Researcher: The target is a hemerythrin from Burkholderiales: MDNIYEALRESHDLQRKLCRQLVRIKPEDPRAQEIYRELRIELAAHAAAEERFLYAPILLDDLGLKPSRHALSEHHEIDECVEALGEARDNPKAWPELAKKLSHEVHHHLKEEETKFFQLSGKILSELQKSSLAGKYRRDLKRMRGVVA

The starting design is a 67-residue minibinder: MREEVERLRYLLERARQGPPVDEEHVREAIRAYLAAQDALAGDRRGRRELREAFLELIDFFAERAER

The two are predicted to dock like this:
């Protein structure tokens, strides 16, 4: 049976793949901008869907308040890194450092989430919620990819 | 000035001046944030301001929950 964590990990895996591609490619390669665009879309769409269908239920539990605040602050930092890299589009000297910084922030967030936040959410969410939220997240991820593109 | 961001700031000011934070305060903030998230999806600066306002609200709620 599908569950919210398997659904989230699919996007996490894509994000990590795109981050690896982004940091390996030369800034002058036109594919660098396409990889950046794909990563930007996935990060934004995933964050929106995750906030709606994972963080929101968790925020309503006293145990979830501080961990969800921390996770939201990491989404915010990732958004800042995405913006900073986008602003360096025509600056091949600055781009590699900013791509590495974005990749680092993404990897840090995903690791902490998959190791700590998922365990916490597992204590708060019922088994029925873990299953039902998966479909809601997947539908919203698809919708949000179109909205943020 | 974005109406959606101002609503979150209003909720924070009201929470600062009112009785101790309860679950309804948190629910109201979450509903306002999620509604604004869609409304501001194409507005990067608006989304940035929205996130900042929401984090400030959550900080306030977390501090009061600890007493």
């Amino acid at each position: 049976m599908d569950n919210i964590y398997e659904a989230l990990r699919e996007s996490h895996d894509l994000q990590r793949k795109l981050c690896r591609q982004l940091v390996r490619i030369k800034p002058e390669d036109p594919r660098a901008q396409e990889i950046y665009r794909e990563l930007r879309i996935e990060l934004a769409a995933h964050a929106a869907a995750e906030e709606r269908f994972l963080y929101a239920p968790i925020l309503l539990d006293d145990l979830g308040l501080k961990p969800s605040r921390h996770a939201l602050s990491e989404h915010h930092e990732i958004d800042e890194c995405v913006e900073a890299l986008g602003e360096a589009r025509d600056n091949p000297k600055a781009w590699p450092e900013l791509a590495k910084k974005l990749s680092h922030e993404v990897h840090h967030h995903l690791k902490e989430e998959e190791t700590k936040f998922f365990q916490l959410s597992g204590k708060i969410l019922s088994e029925l919620q873990k299953s039902s939220l998966a479909g809601k997240y997947r539908r919203d991820l698809k919708r949000m990819r179109g909205v943020v593109a | 000035m974005r109406e959606e961001v101002e609503r979150l700031r209003y909720l924070l000011e009201r929470a600062r001046q009112g009785p101790p934070v309860d679950e309804e305060h948190v629910r109201e903030a979450i509903r306002a944030y999620l509604a604004a998230q869609d409304a501001l999806a194409g507005d990067r600066r608006g989304r940035r301001e929205l996130r900042e306002a929401f984090l400030e609200l959550i900080d306030f709620f977390a501090e009061r929950a600890e007493r």

How does it sit?

Modeller: Every structure and outcome here is computed, not measured. The binder lays its second and third helices across a helical face of the target. Its Ile30, Phe54, Leu55 and Ile58 cover a patch around the target's Leu59, Leu60, Leu65 and Leu72. Nearby, its Asp38 pairs with the target's Arg52 and Arg143, and its Arg51 with Glu51 and Asp79. This is our first template.

Researcher: Should Tyr33 to Thr, Leu34 to Phe, Asp38 to Val and Arg48 to His be considered a gain-of-binding variant?

Modeller: No, it loses much predicted binding and cannot be placed reliably. In the template, Tyr33 hydrogen-bonds to the target's Glu51, Leu34 touches its Arg52, and Asp38 and Arg48 form salt bridges. Giving up that polar pairing may explain the loss.

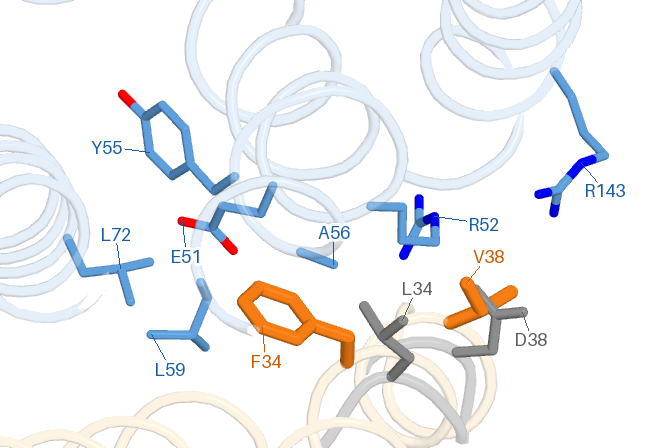
Leu34 to Phe and Asp38 to Val near the target's Glu51, Arg52 and Arg143, with old side chains gray, new ones orange and target residues blue. Only one of the repeated predictions is pictured each time, with dashes for its possible hydrogen bonds; the text follows the consensus of the predictions, so the two can differ.

Researcher: Is binding diminished with Ile30 to Leu and Leu55 to Glu?

Modeller: Yes, greatly, in the prediction, and no dependable pose emerges. Ile30 normally meets the target's Ala56, Leu59 and Leu60, while Leu55 nestles among its Arg69, Leu72, Ser73 and His76. Burying a charge there is plausibly costly, though the first change could contribute.

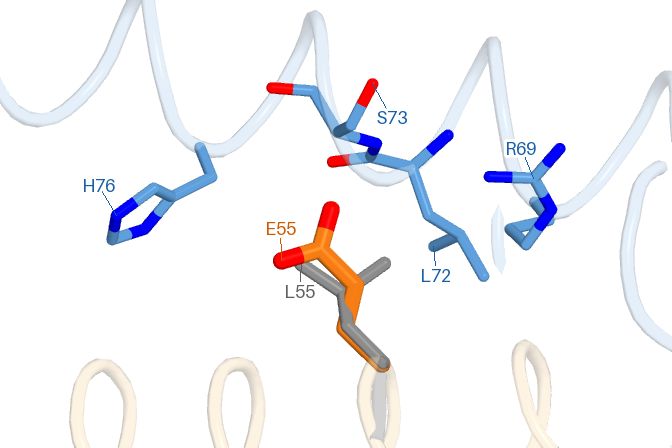
Leu55 to Glu beside the target's Arg69, Leu72, Ser73 and His76.

Researcher: Tighter or looser after Gln37 to Glu and Arg48 to Val?

Modeller: Looser, as modelled. Gln37's hydrogen bond to the target's Glu51 gives way to two negative charges close together. Val48 touches the target's His76 but cannot keep arginine's salt bridge to Glu80. Either could hurt.

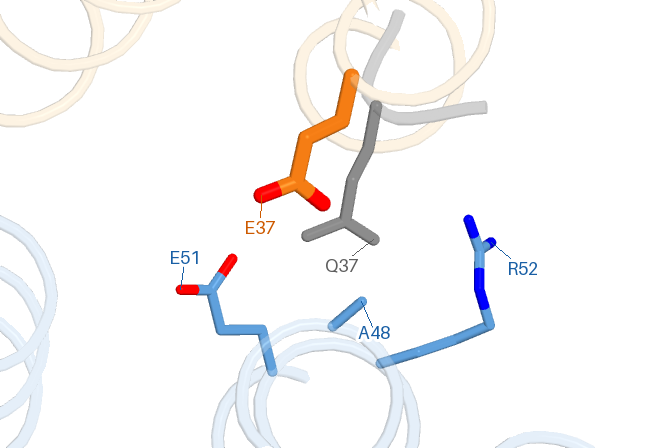
Gln37 to Glu near the target's Ala48, Glu51 and Arg52.

Researcher: So if I introduce Ala32 to Val and Asp38 to Glu, does binding go down?

Modeller: Yes, it is predicted to drop. Position 32 stays clear of the target, and Glu38 retains the bridges to the target's Arg52 and Arg143, so the contacts don't explain it.

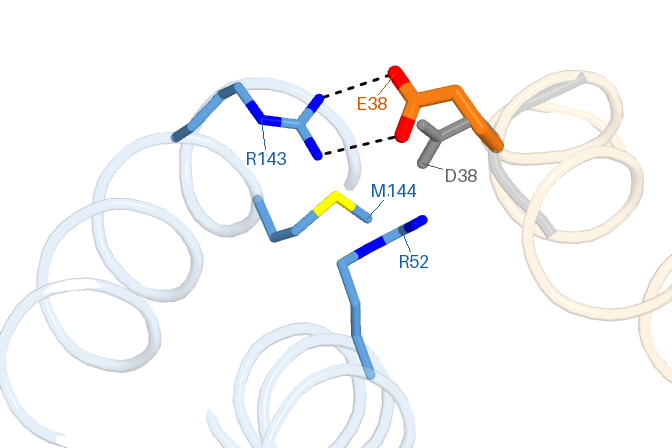
Asp38 to Glu with the target's Arg52, Arg143 and Met144.

Researcher: Before I order Gln37 to Arg, Asp38 to Glu, Leu55 to Phe and Asp59 to Ser, does that set hurt binding?

Modeller: Yes, predicted binding suffers badly. Arg37 gains a salt bridge to the target's Glu51, and Glu38 keeps its partners. But Phe55 loses the target's His76, Ser59 offers its Arg69 only a hydrogen bond, and Leu34's backbone hydrogen bond with its Arg52 disappears. The bulkier side chains may fit poorly.

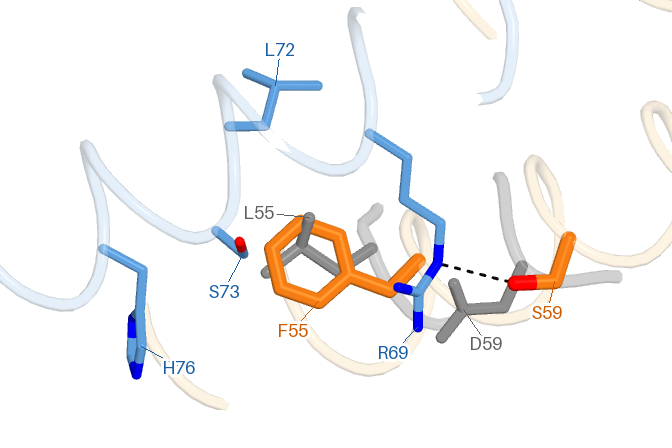
Leu55 to Phe and Asp59 to Ser by the target's Arg69, Leu72, Ser73 and His76.

Researcher: Would Phe54 to Tyr with Phe61 to Gln count as a gain-of-binding variant?

Modeller: No, it is expected to lose binding. Tyr54 keeps the target's Leu72 but leaves Leu59, and Gln61 only grazes the target's Leu65, where phenylalanine rested. These leucines probably prefer nonpolar partners.

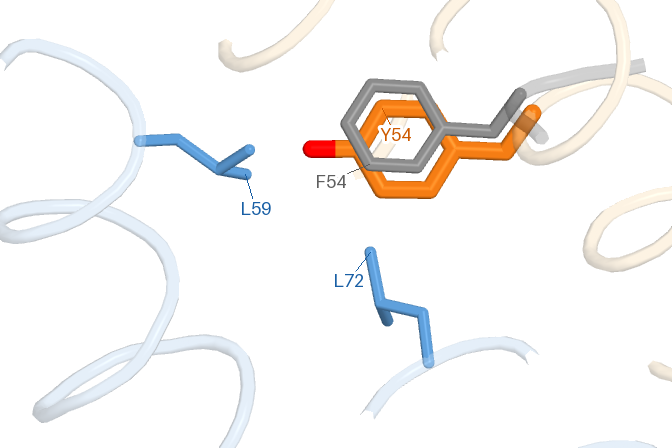
Phe54 to Tyr beside the target's Leu59 and Leu72.

Researcher: Is binding diminished with Asp38 to Val and Asp59 to Asn?

Modeller: Yes, the computed loss is large. Val38 merely brushes the target's Arg52, and Asn59 touches its Arg69 without a salt bridge. Both changes remove negative charges facing arginines, which is the likely cause.

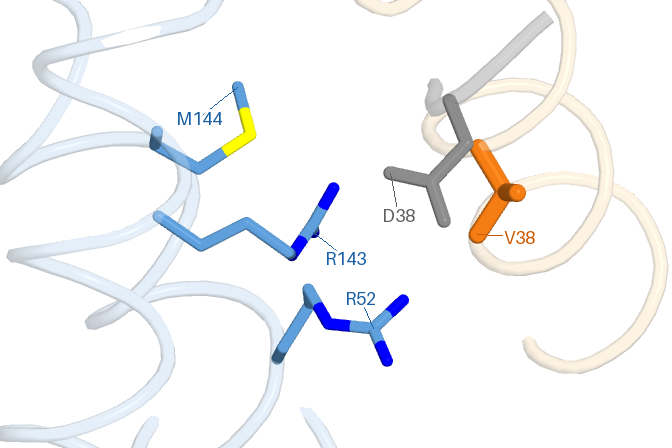
Asp38 to Val near the target's Arg52, Arg143 and Met144.

Researcher: Tighter or looser after Arg27 to Tyr and Ala65 to Leu?

Modeller: Neither, really, by prediction. Tyr27 leans on the target's Leu60 as arginine did, and the new leucine hardly reaches the target's Leu65. Phe61 slips off that residue, so the added hydrophobic bulk seems to buy nothing.

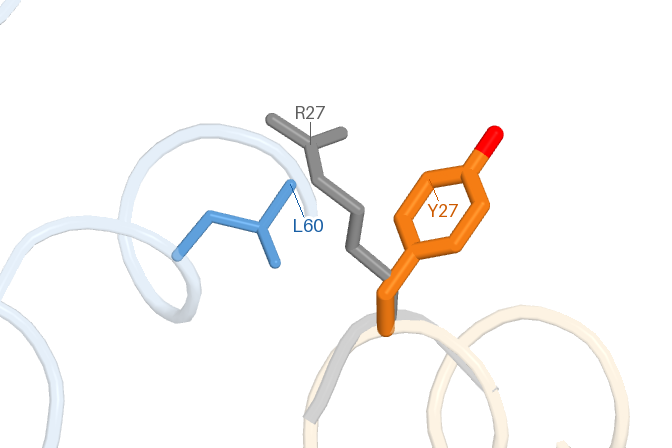
Arg27 to Tyr against the target's Leu60.

Researcher: If I introduce Ile30 to Tyr, Asp38 to Tyr, Arg51 to Val and Ala62 to Glu, does binding go down?

Modeller: Yes, it drops steeply in the prediction, leaving the pose uncertain. The salt bridges of Asp38 and Arg51 are forfeited, a ring replaces Ile30 on the leucine patch, and a charge replaces Ala62 beside the target's Leu65. No single culprit can be identified.

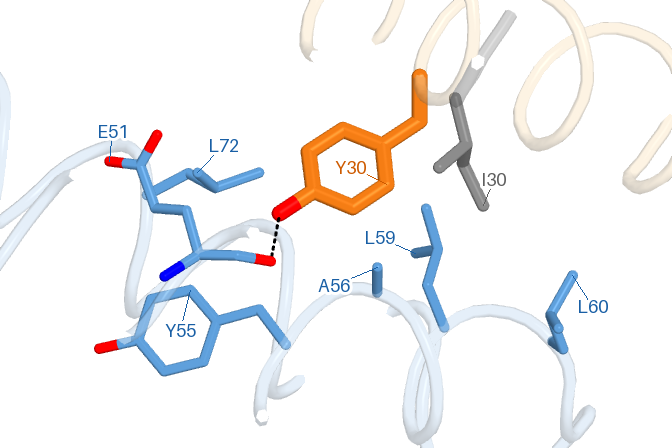
Ile30 to Tyr near the target's Ala56, Leu59 and Leu60.

Researcher: Before Arg51 to Asn, Ile58 to Asp, Ala62 to Lys and Glu66 to Asp go on the order sheet, do they hurt?

Modeller: Yes, modelled binding suffers severely, with no trustworthy placement. Ile58 normally lies against the target's Leu59, Leu65 and Arg69, a largely greasy setting for an aspartate. Lys62 could also repel the target's Lys66, while the other changes shorten side chains that made salt bridges.

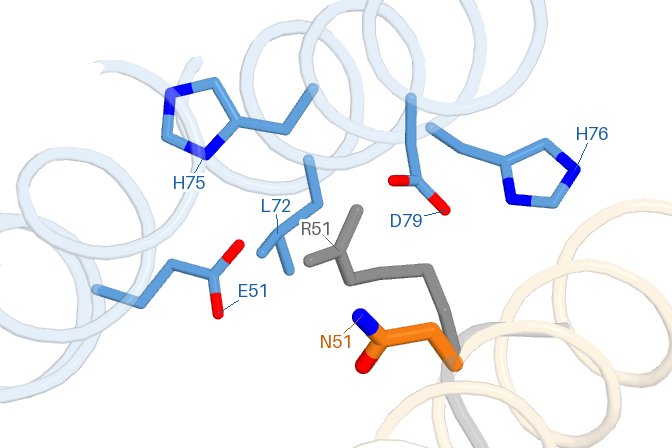
Arg51 to Asn near the target's Glu51, His76 and Asp79.

Researcher: Should Leu34 to Pro, Gln37 to Met, Arg51 to Trp and Glu52 to Lys be considered a gain-of-binding variant?

Modeller: No, predicted binding is neutral. Pro34 still touches the target's Arg52, but Met37 and Lys52 disengage. Trp51 trades its salt bridges for contact with the target's Ser73 and His76 and a hydrogen bond to Leu72's backbone. The binder's Arg47 picks up the target's Asp79, perhaps compensating.

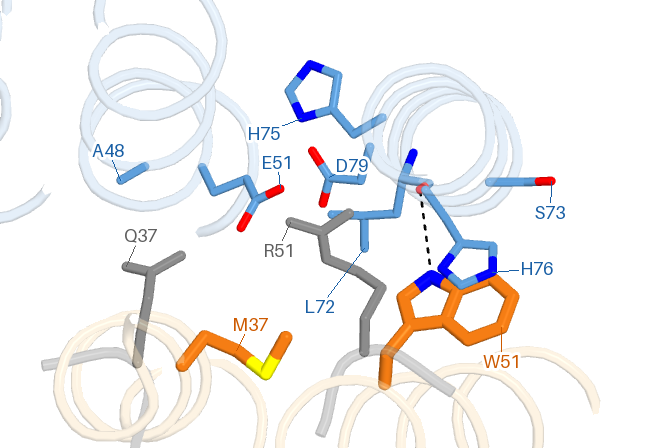
Arg51 to Trp and Gln37 to Met with the target's Ala48, Glu51, Leu72, His76 and Asp79.

Researcher: Is binding diminished with Arg51 to Gln and Glu66 to Asp?

Modeller: No, it is predicted to be undiminished. Gln51 hydrogen-bonds to the target's His76 and Asp79, and the binder's Arg47 again bridges to Asp79. Asp66 lets go of the target's Lys66, so that pairing looks dispensable.

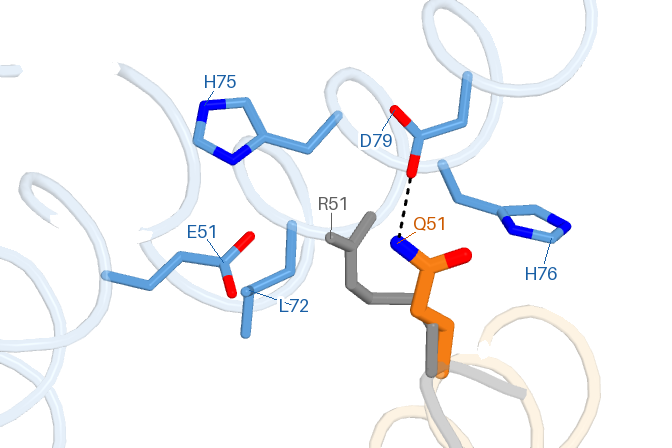
Arg51 to Gln beside the target's Glu51, His76 and Asp79.

Researcher: Tighter or looser after Glu23 to Gln and Gly42 to Arg?

Modeller: Tighter, as predicted. Neither old residue holds a lasting contact. Now Gln23, in the second helix, hydrogen-bonds to the backbone of the target's Leu60, and Arg42 reaches from the loop to the backbone of its Val147. Both new side chains can donate hydrogen bonds, and either may help. This variant becomes the template.

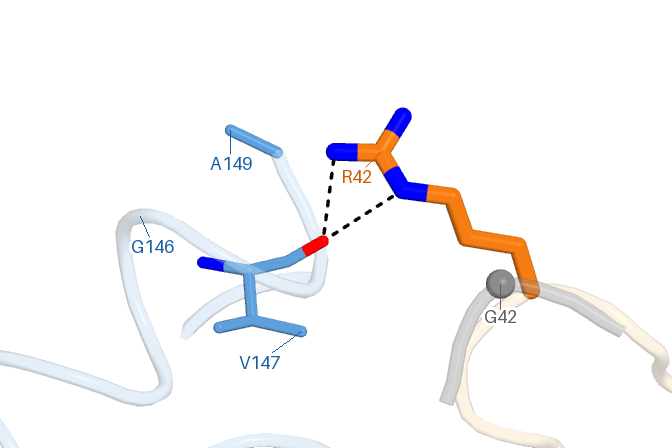
Gly42 to Arg near the target's Gly146, Val147 and Ala149.

Researcher: So if I introduce Arg48 to Asn and Arg51 to Thr, does binding go down?

Modeller: No, computed binding holds steady. Both shorter side chains touch the target's His76, and the bridges to its Glu51, Asp79 and Glu80 vanish. Those pairings apparently add little, perhaps because water competes for the charges. The template keeps its arginines.

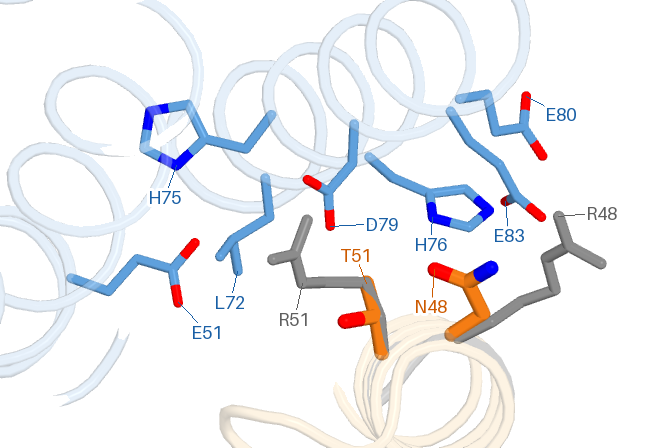
Arg51 to Thr and Arg48 to Asn near the target's Glu51, His76, Asp79 and Glu80.

Researcher: Before I order Glu52 to Arg, Leu55 to Ile, Ile58 to Val and Arg67 to Gln, do they hurt binding?

Modeller: No, they are predicted to help. The binder's Arg52 adds a hydrogen bond to the target's His76, which glutamate only touched. Ile55 and Val58 preserve their hydrophobic contacts, and Gln67 stays off the target. The binder's Arg48 also gains contact with the target's Asp79 and Glu83, though its Arg44 nears the target's like-charged Arg40. Credit belongs to the set, which becomes the template.

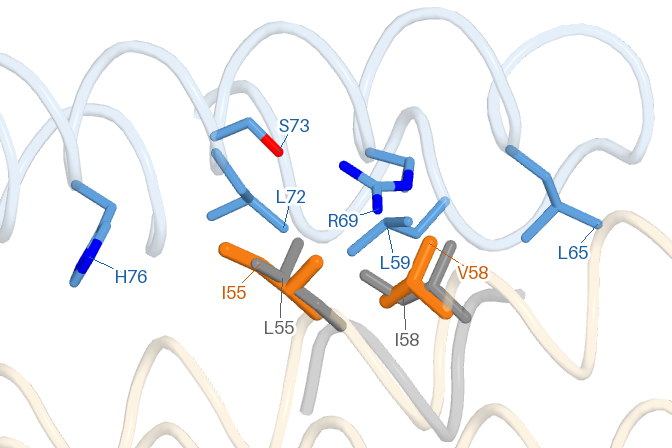
Ile58 to Val and Leu55 to Ile against the target's Leu59, Leu65, Arg69 and Leu72.

Researcher: Is Arg27 to Pro with Phe61 to Tyr a gain-of-binding variant?

Modeller: No, it loses modelled binding. Pro27 and Tyr61 still meet the target's Leu60 and Leu65, respectively, but Gln23's hydrogen bond is gone. Proline may distort the second helix, although the tyrosine could matter too.

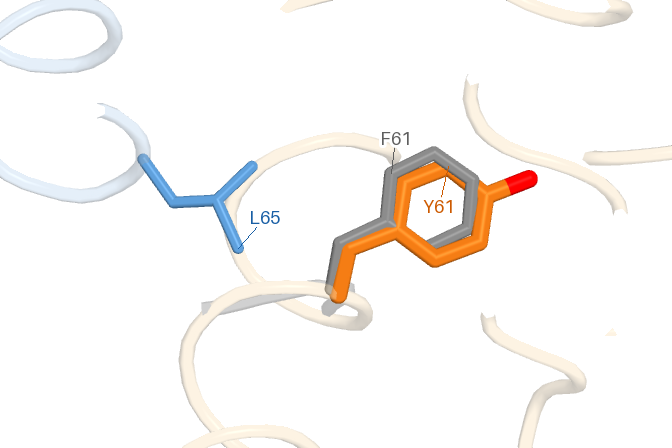
Phe61 to Tyr beside the target's Leu65.

Researcher: Is binding diminished with Arg44 to Pro and Ala62 to Ile?

Modeller: No, it is expected to be about the same. Pro44 sheds both the repulsion from the target's Arg40 and a salt bridge to its Glu83. Ile62 extends from the target's Leu65 to Lys66 and Arg69, but the binder's Val58 loses Leu65 and its Arg52 loses the hydrogen bond to His76. The effects may cancel.

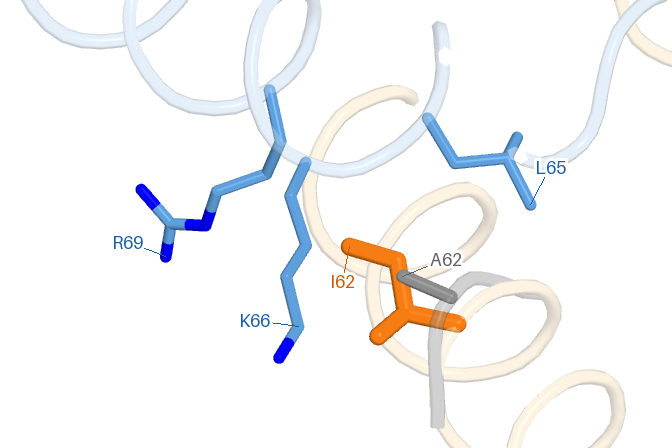
Ala62 to Ile with the target's Leu65, Lys66 and Arg69.

Researcher: Which design comes out best overall?

Modeller: The template carrying Glu23 to Gln, Gly42 to Arg, Glu52 to Arg, Leu55 to Ile, Ile58 to Val and Arg67 to Gln. It has a confidently modelled interface and better predicted binding than the start: MREEVERLRYLLERARQGPPVDQEHVREAIRAYLAAQDALARDRRGRRELRRAFIELVDFFAERAEQ

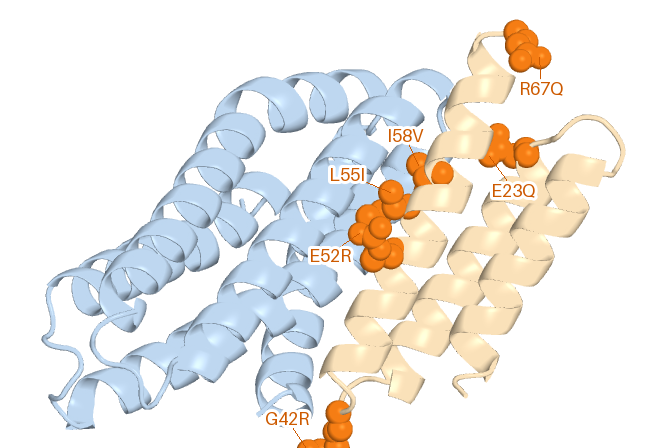
The whole final complex, target pale blue and binder pale orange, with side chains that differ from the start as orange spheres.

Researcher: What does this target want from a binder?

Modeller: The predictions favor a nonpolar core over the target's leucines: isoleucine at binder position 30, phenylalanine at 54 and 61, and compact branched side chains at 55 and 58. They favor aspartates at 38 and 59, facing the target's arginines, and hydrogen-bond donors at 23, 42 and 52. Positions 48, 51 and 66 appear more forgiving.

Every change came with others, so individual effects remain inferences. Still, the predictions argue against charging the core, making its rings more polar, removing those aspartates, placing an acid at 37 beside the target's Glu51, or putting proline at 27.